# Fitting a nanobody to ribosomal RNA large subunit methyltransferase E

How can a binder cover a surface where oily and aromatic side chains sit right beside charged ones? Burying hydrocarbon is usually favorable, but burying a charge without a partner is costly. This site on ribosomal RNA large subunit methyltransferase E poses that problem across both helices and loops.

Target sequence: MPYKPRDYYAKKAKQEKYPARSVYKIKEADQKYRLLRRGQKVLDLGAAPGSWSKYALEKVGKNGLVVGVDLSPVKISAPNFVFLQQDIFELNPEELCEKASVSAFDAVLSDMAPKTTGDRSGDHFRSVHLAKRALEIAEKVLKPSGVFFVKVFEGEAFPGFVDEVKKRIGPVKRFRPKSTRSESREIFVLARKEK

Starting nanobody: QVQLQESGGGLVQAGGSLRLSCAVSGSTSSINILGWYRQAPGKQREFVASIINDVSINYRDSVKGRFTISRDNAKNTVYLQMNSLKPEDTAVYYCNAGPVYYPRGAPNTLYWGQGTQVTVSS

The predicted pose of the binder on its target:
Amino acid sequence: MPYKPRDYYAKKAKQEKYPARSVYKIKEADQKYRLLRRGQKVLDLGAAPGSWSKYALEKVGKNGLVVGVDLSPVKISAPNFVFLQQDIFELNPEELCEKASVSAFDAVLSDMAPKTTGDRSGDHFRSVHLAKRALEIAEKVLKPSGVFFVKVFEGEAFPGFVDEVKKRIGPVKRFRPKSTRSESREIFVLARKEK
Amino acid sequence: QVQLQESGGGLVQAGGSLRLSCAVSGSTSSINILGWYRQAPGKQREFVASIINDVSINYRDSVKGRFTISRDNAKNTVYLQMNSLKPEDTAVYYCNAGPVYYPRGAPNTLYWGQGTQVTVSS
């Protein structure tokens, strides 16, 4: 059996399409709910390694904008991609908008999750910390009718988080991608800003 | 490495209060979440509260309104103020520290203290 096809195909697929398989989660959601359109301005929280940012750049086109934020660098070179290497817990939303030369975003996306430790309760609450921070940022930077799409692990605090999203953004839909079998507690929350 | 030292546990009557402290020392540059867990005899360890940068706070539902987590960044110390204590709060309380998310390739290391006993008598 040729040793080359599997390693070569995986390497080539990443180079030509996306850095990581997590892109299929946003692709499934976008196909179902039409999260992204041409010309939109998109904020990608926890952008590394860049799969969601790359997908968003393809969807919004040359006249759109994608702003990525992460502690780790992202290898994307595009004139309409702005990257800030920052801690999202220390990020100032007004400063973010100034650096990106925008007043607001059409979409705020977050695929942030903690590395799991085997302590399901702890991992859940760590995930909720990330999701709550994404919500805080989205509330400040989303345009009316803008979409908020965030990963969170289900658990004790999940219903309360959903209630907060409903109150602060708008009506909520829950989405579990078919591509996410290995993390059965992973779920996405989607909301469109009403006002 | 990171070391965590809890203090402030003890025996208290129901309705009483205790303040737990956890001093964090060592190489703390990768620590952005601090928290408290507890374990009663024969039970699984459970989350109590956590804090990031004095602004992002979580509590388990059973302690909301009674417990307050806070942090002194200058002293690298996290506190748990426990009010209106109930017998079901009896447990060994553990301080926990680590990253909540981190740069790619960074180790997934969580640090634990040795625990401090809290006993709430009826």

Every structure and binding outcome here comes from computation rather than experiment. Numbering is sequential along each chain, without an antibody scheme. Changes are always in the nanobody, whose binding loops are CDR1, CDR2 and CDR3. Each design modifies the running best, initially the starting nanobody.

## 1. L110V

Problem: Does L110V in CDR3 make a better predicted binder than the running best?

Solution: No, a poorer one, so it is dropped. L110 rests against target T117, whereas the shorter valine only grazes target T117 and R126. Binder R104 also leaves target P49. Lost reach may explain the decline.

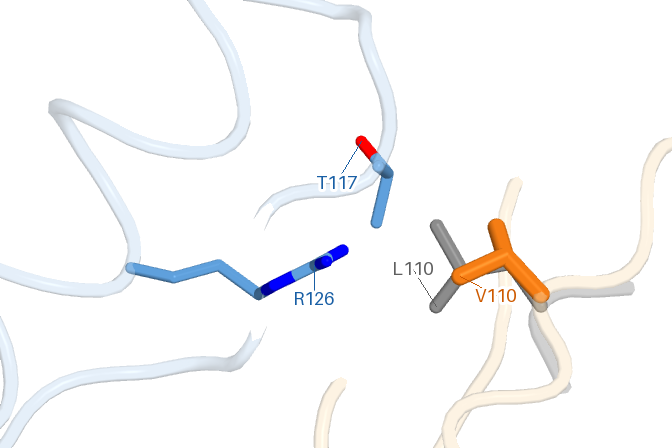
L110V near target T117 and R126, with the old side chain gray, the new one orange and target residues blue. Each close-up shows one of several predicted models, with close polar atoms joined by dashes; the text goes by what most predictions agree on, which may be fewer bonds.

## 2. Y101N, Y102Q, N108W

Problem: Predict how these CDR3 changes affect complex formation.

Solution: It is predicted to be favored, and all three are carried forward. Y101 lay against target L71 and L130; asparagine meets target L71 and F89 and hydrogen-bonds to D87. Q102 gives up tyrosine's contact with target K115. W108 loses a hydrogen bond to the target T116 backbone but spreads over P114 and K115. A polar partner for the acid and a broad ring for the loop both seem sensible, though neither is tested alone.

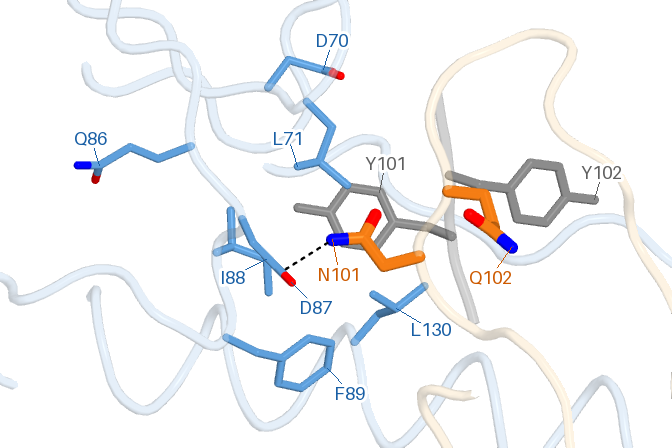
Y101N and Y102Q near target L71, D87, F89 and L130.

## 3. N53W, R104G, W108D

Problem: With N53W in CDR2 and R104G and W108D in CDR3, how does predicted affinity compare?

Solution: It falls short of the running best. W53 gains contacts with target D87 and E90, and D108 forms salt bridges with target K115 and R126. However, G104 leaves target S72, position 108 leaves target P114, and binder N101 and P103 lose target L71. The new polar contacts apparently cannot repay the lost packing.

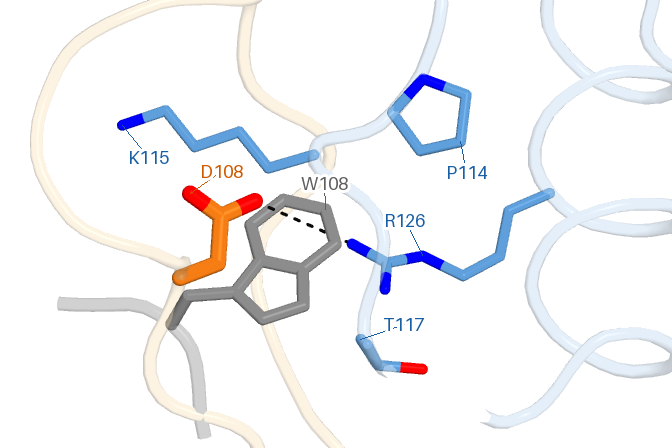
W108D near target P114, K115, T117 and R126.

## 4. V55S

Problem: Is the CDR2 variant V55S predicted to bind better?

Solution: Yes, and it becomes the running best. Neither valine nor serine touches the target consistently, so contacts do not explain the gain. Serine may simply suit the loop or its watery surroundings.

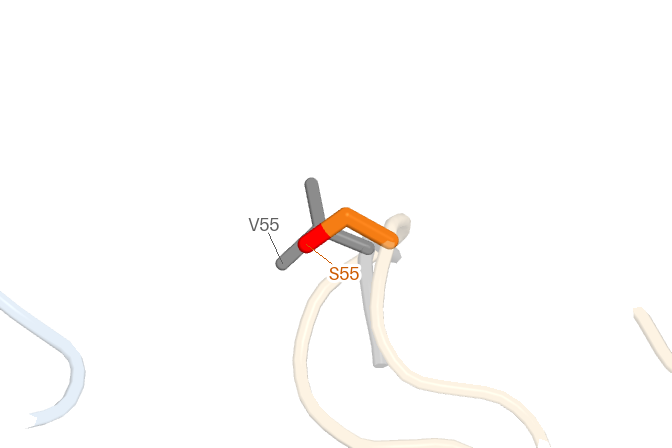
V55S, with no target residue close enough to draw.

## 5. S50T, I52L

Problem: What do these CDR2 changes do to complex formation?

Solution: It is predicted to be strongly disfavored, with no reliable binding arrangement found. In the running best, S50 hydrogen-bonds to target H129, and I52 sits against target F89 and H129. An extra methyl group and a shifted branch seem minor, so the fit here may be exacting, though either change could be responsible.

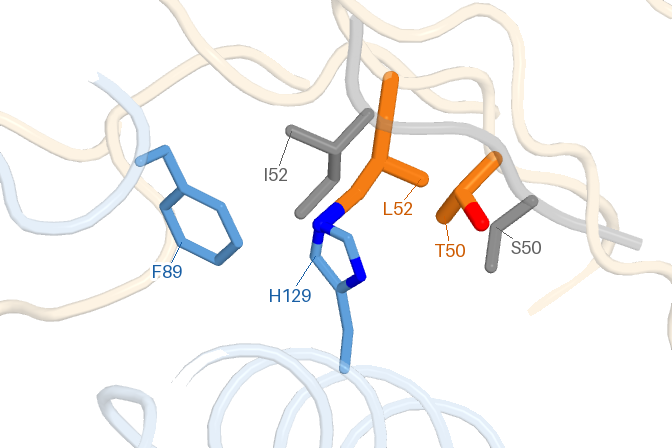
S50T and I52L near target F89 and H129.

## 6. V100F

Problem: How does V100F in CDR3 compare in predicted affinity?

Solution: It trails the running best. Phenylalanine keeps valine's contacts with target F89, R126 and L130 and adds H129. But binder I33 loses target H129, framework Y37 loses its hydrogen bond to target R126, and binder R104 leaves target P49. The ring probably crowds its neighbors.

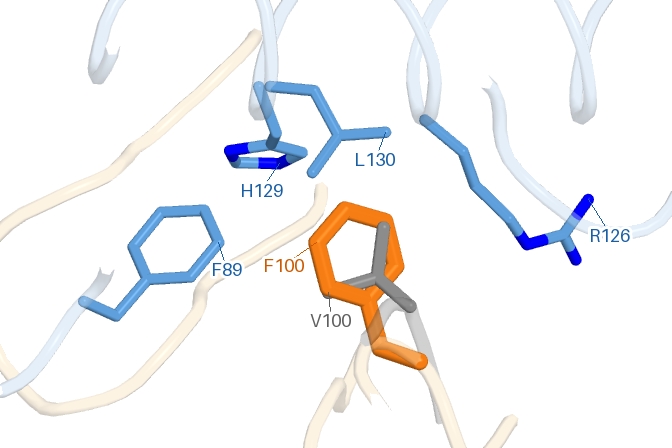
V100F among target F89, R126, H129 and L130.

## 7. I52E, N96F, V100P

Problem: Do I52E in CDR2 and N96F and V100P in CDR3 make a better predicted binder?

Solution: No, a much poorer one, which the model cannot place with confidence. I52 and V100 both cover target F89, while N96 only brushes target R126. Introducing a charge, a bulky ring and a backbone constraint together may disrupt this largely hydrophobic contact.

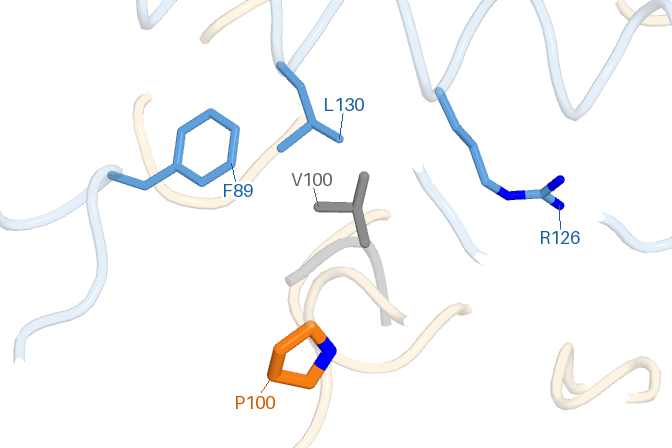
V100P laid onto the earlier design's pose, near target F89, R126 and L130.

## 8. N32K, N58Y

Problem: Predict the effect of N32K in CDR1 and N58Y in CDR2 on complex formation.

Solution: It is predicted to be favored, and both changes are kept. N32 scarcely reached target D87; lysine forms salt bridges with target D87 and E90 and lies against F89. Y58 gives up asparagine's hydrogen bonds to target F125, H129 and K132, but packs against all three plus V128 and A157. Charge pairing and broader coverage could both contribute.

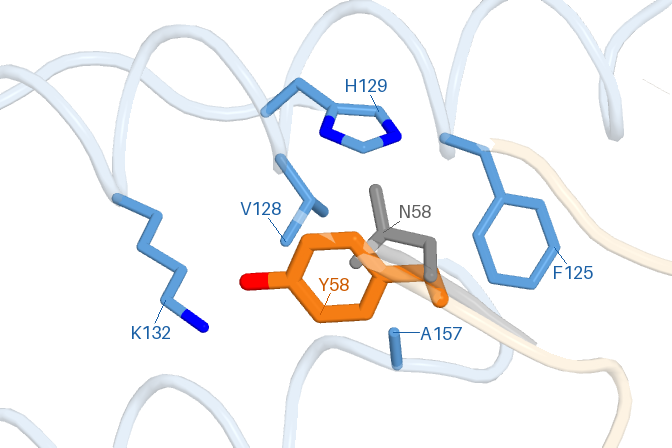
N58Y beside target F125, V128, H129, K132 and A157.

## 9. I52E, S56Y

Problem: How does this CDR2 pair compare in predicted affinity?

Solution: It falls below the running best. E52 hydrogen-bonds to target H129 but abandons isoleucine's packing there and on F89. Y56 trades serine's hydrogen bond with target H129 for one with E136, and touches F89, H129 and K132. Binder K32 loses both salt bridges and target F89, which may outweigh these gains.

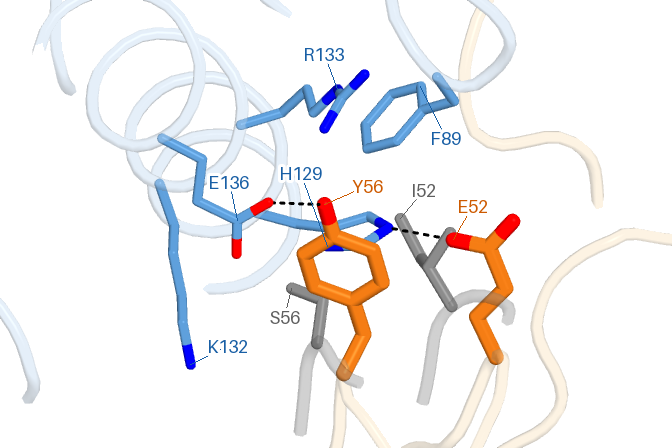
I52E and S56Y near target F89, H129, K132 and E136.

## 10. I33K, I52R, Y58L

Problem: Is binding predicted to improve with I33K in CDR1 and I52R and Y58L in CDR2?

Solution: No, it is predicted to be far poorer, and no dependable complex emerges. All three original residues pack against target H129. Two become positively charged near a helix already carrying target R126 and K132, while the third loses its ring. Repulsion and lost packing are both plausible.

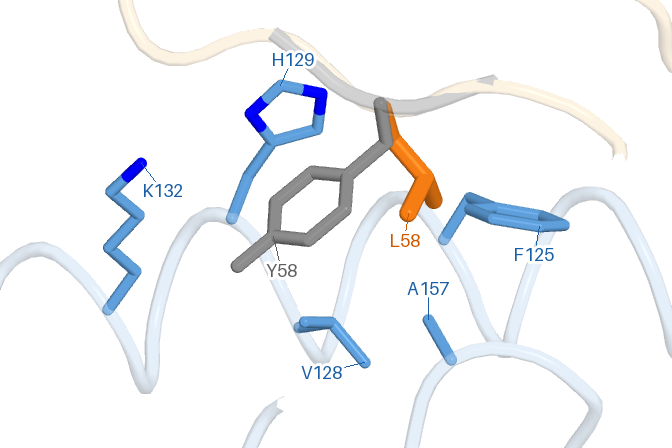
Y58L laid onto the earlier design's pose, near target F125, V128, H129, K132 and A157.

## 11. S56Y

Problem: What does S56Y alone in CDR2 do to complex formation?

Solution: It is predicted to be strongly disfavored. Tyrosine reaches target F89 and hydrogen-bonds to R133 and E136, but serine's bond to target H129 disappears. Binder K32 again loses target F89 and E90, suggesting that the ring displaces useful contacts. The drop is larger than in design 9, so that result cannot simply be blamed on I52E.

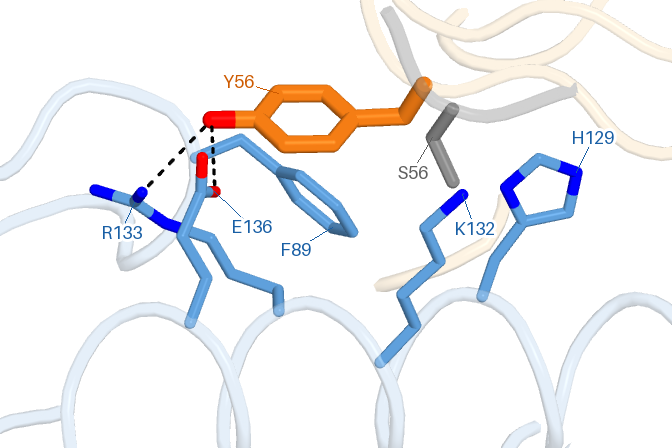
S56Y near target F89, H129, R133 and E136.

## 12. I51P, L110S

Problem: Where do I51P in CDR2 and L110S in CDR3 leave predicted affinity?

Solution: Far below the running best, with the binder's placement uncertain. I51 only skims target H129, and L110 now only skims target T117 and R126, so direct contacts explain little. Proline may distort the strand carrying binder S50 and I52.

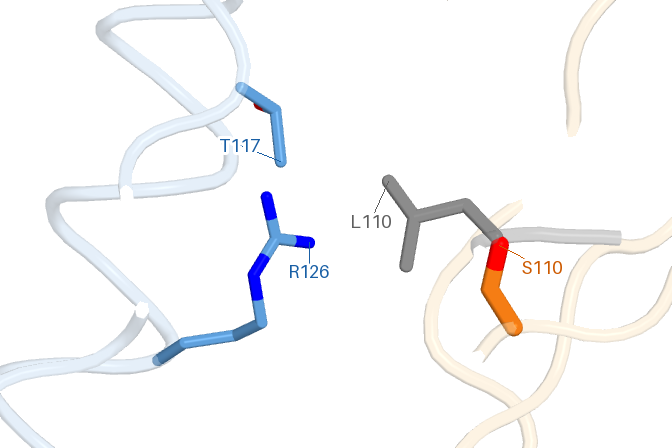
L110S near target T117 and R126.

## 13. V100P

Problem: Does V100P alone in CDR3 give a better predicted binder?

Solution: No, a poorer one. Proline retains target F89 and L130 but loses R126. Next door, binder N101 loses target L71 and D87, suggesting that proline's constrained backbone repositions the loop.

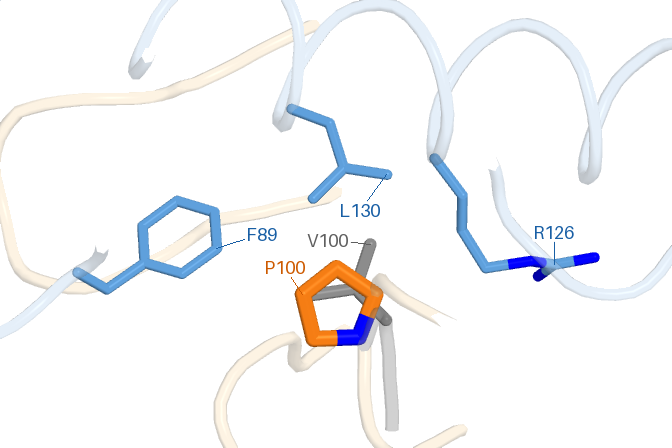
V100P beside target F89, R126 and L130.

## 14. S55Q, V100S

Problem: Predict how S55Q in CDR2 and V100S in CDR3 affect complex formation.

Solution: It is predicted to be disfavored. Position 55 stays peripheral, brushing target E136 instead of K132. S100 keeps only target F89, and binder N101 loses target L71, D87 and F89. Serine is probably too small and polar to replace valine, although the glutamine may also contribute.

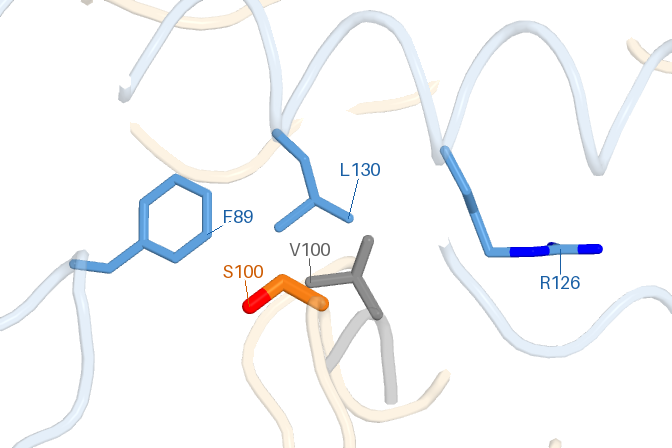
V100S near target F89, R126 and L130.

## 15. Y58F, W108Y, L110E

Problem: With Y58F in CDR2 and W108Y and L110E in CDR3, how does predicted affinity compare?

Solution: It closely matches the running best, which stays in place. F58 preserves tyrosine's contacts, suggesting that the ring matters more than the hydroxyl. Y108 keeps target K115 and adds T117, while E110 merely grazes target R126. Binder N101 loses its contacts here too, so they may be dispensable or offset by other gains.

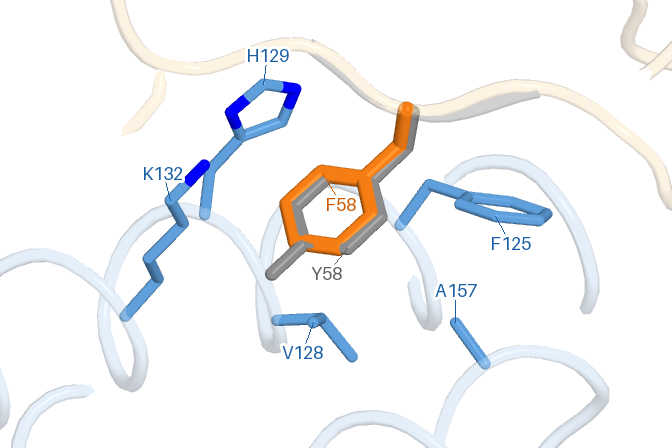
Y58F beside target F125, V128, H129, K132 and A157.

## 16. I51V, R104K

Problem: Are I51V in CDR2 and R104K in CDR3 predicted to improve binding?

Solution: No, the designs are on par, and neither change is kept. V51 skims target H129 as isoleucine did. K104 loses arginine's packing on target P49 and S72 but retains the hydrogen bond from its own backbone to S72, so that packing seems to matter little.

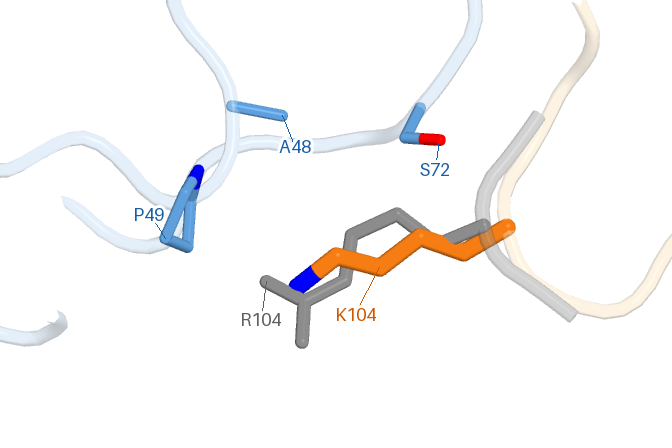
R104K near target A48, P49 and S72.

## 17. P99Y, N101I

Problem: What effect do these CDR3 changes have on complex formation?

Solution: It is predicted to be disfavored. P99 lightly touched target R126, and tyrosine finds no stable partner. Isoleucine cannot reproduce asparagine's hydrogen bond to target D87 and also leaves L71 and F89. Binder V100 loses target R126, so removing the proline may reshape the loop as well.

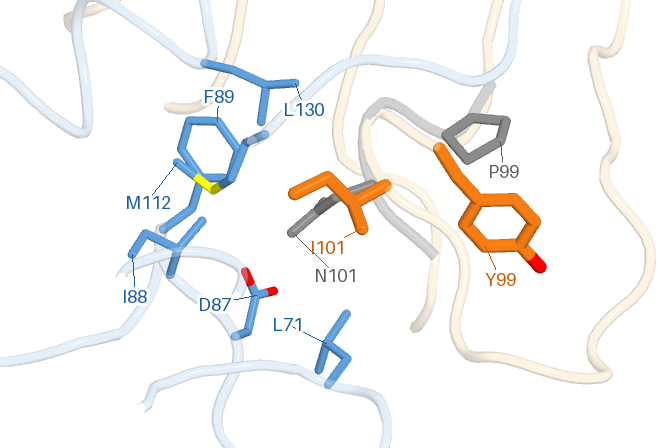
P99Y and N101I near target L71, D87, F89 and L130.

## What the target wants

The best overall is design 8, carrying N32K, V55S, N58Y, Y101N, Y102Q and N108W. Its interface is confidently modelled, and it is predicted to bind far better than the starting nanobody.

Final nanobody: QVQLQESGGGLVQAGGSLRLSCAVSGSTSSIKILGWYRQAPGKQREFVASIINDSSIYYRDSVKGRFTISRDNAKNTVYLQMNSLKPEDTAVYYCNAGPVNQPRGAPWTLYWGQGTQVTVSS

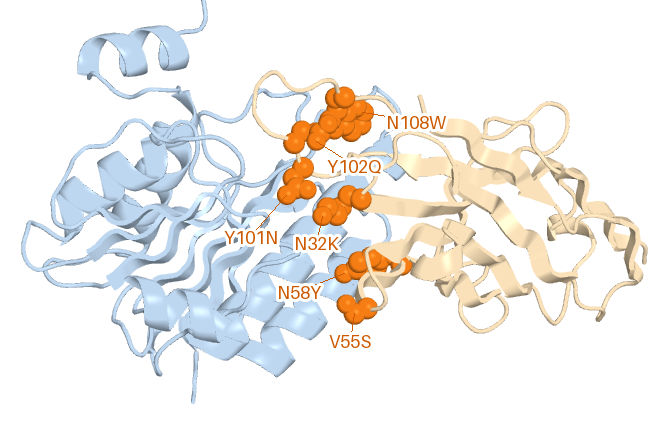
The whole final complex, with the target pale blue, the binder pale orange and side chains that differ from the start as orange spheres.

The predictions favor a close fit around target F89 and H129: hydrophobic I33, I52 and V100 in the binder, with small hydrogen-bonding serines at 50 and 56. They favor an aromatic ring at binder position 58 along the target helix from F125 to K132. Lysine at binder 32 and asparagine at 101 complement the target's acidic D87 and E90 region, and an aromatic residue at 108 suits target K115, although these arrived alongside other changes. Serine is preferred to valine at binder 55.

The predictions argue against a bulky ring at binder 56 or 100, and against proline at 100. Less certainly, they discourage serine at 100, proline at 51 and charges at 33 or 52. New contacts appear most useful when they leave their neighbors' contacts in place.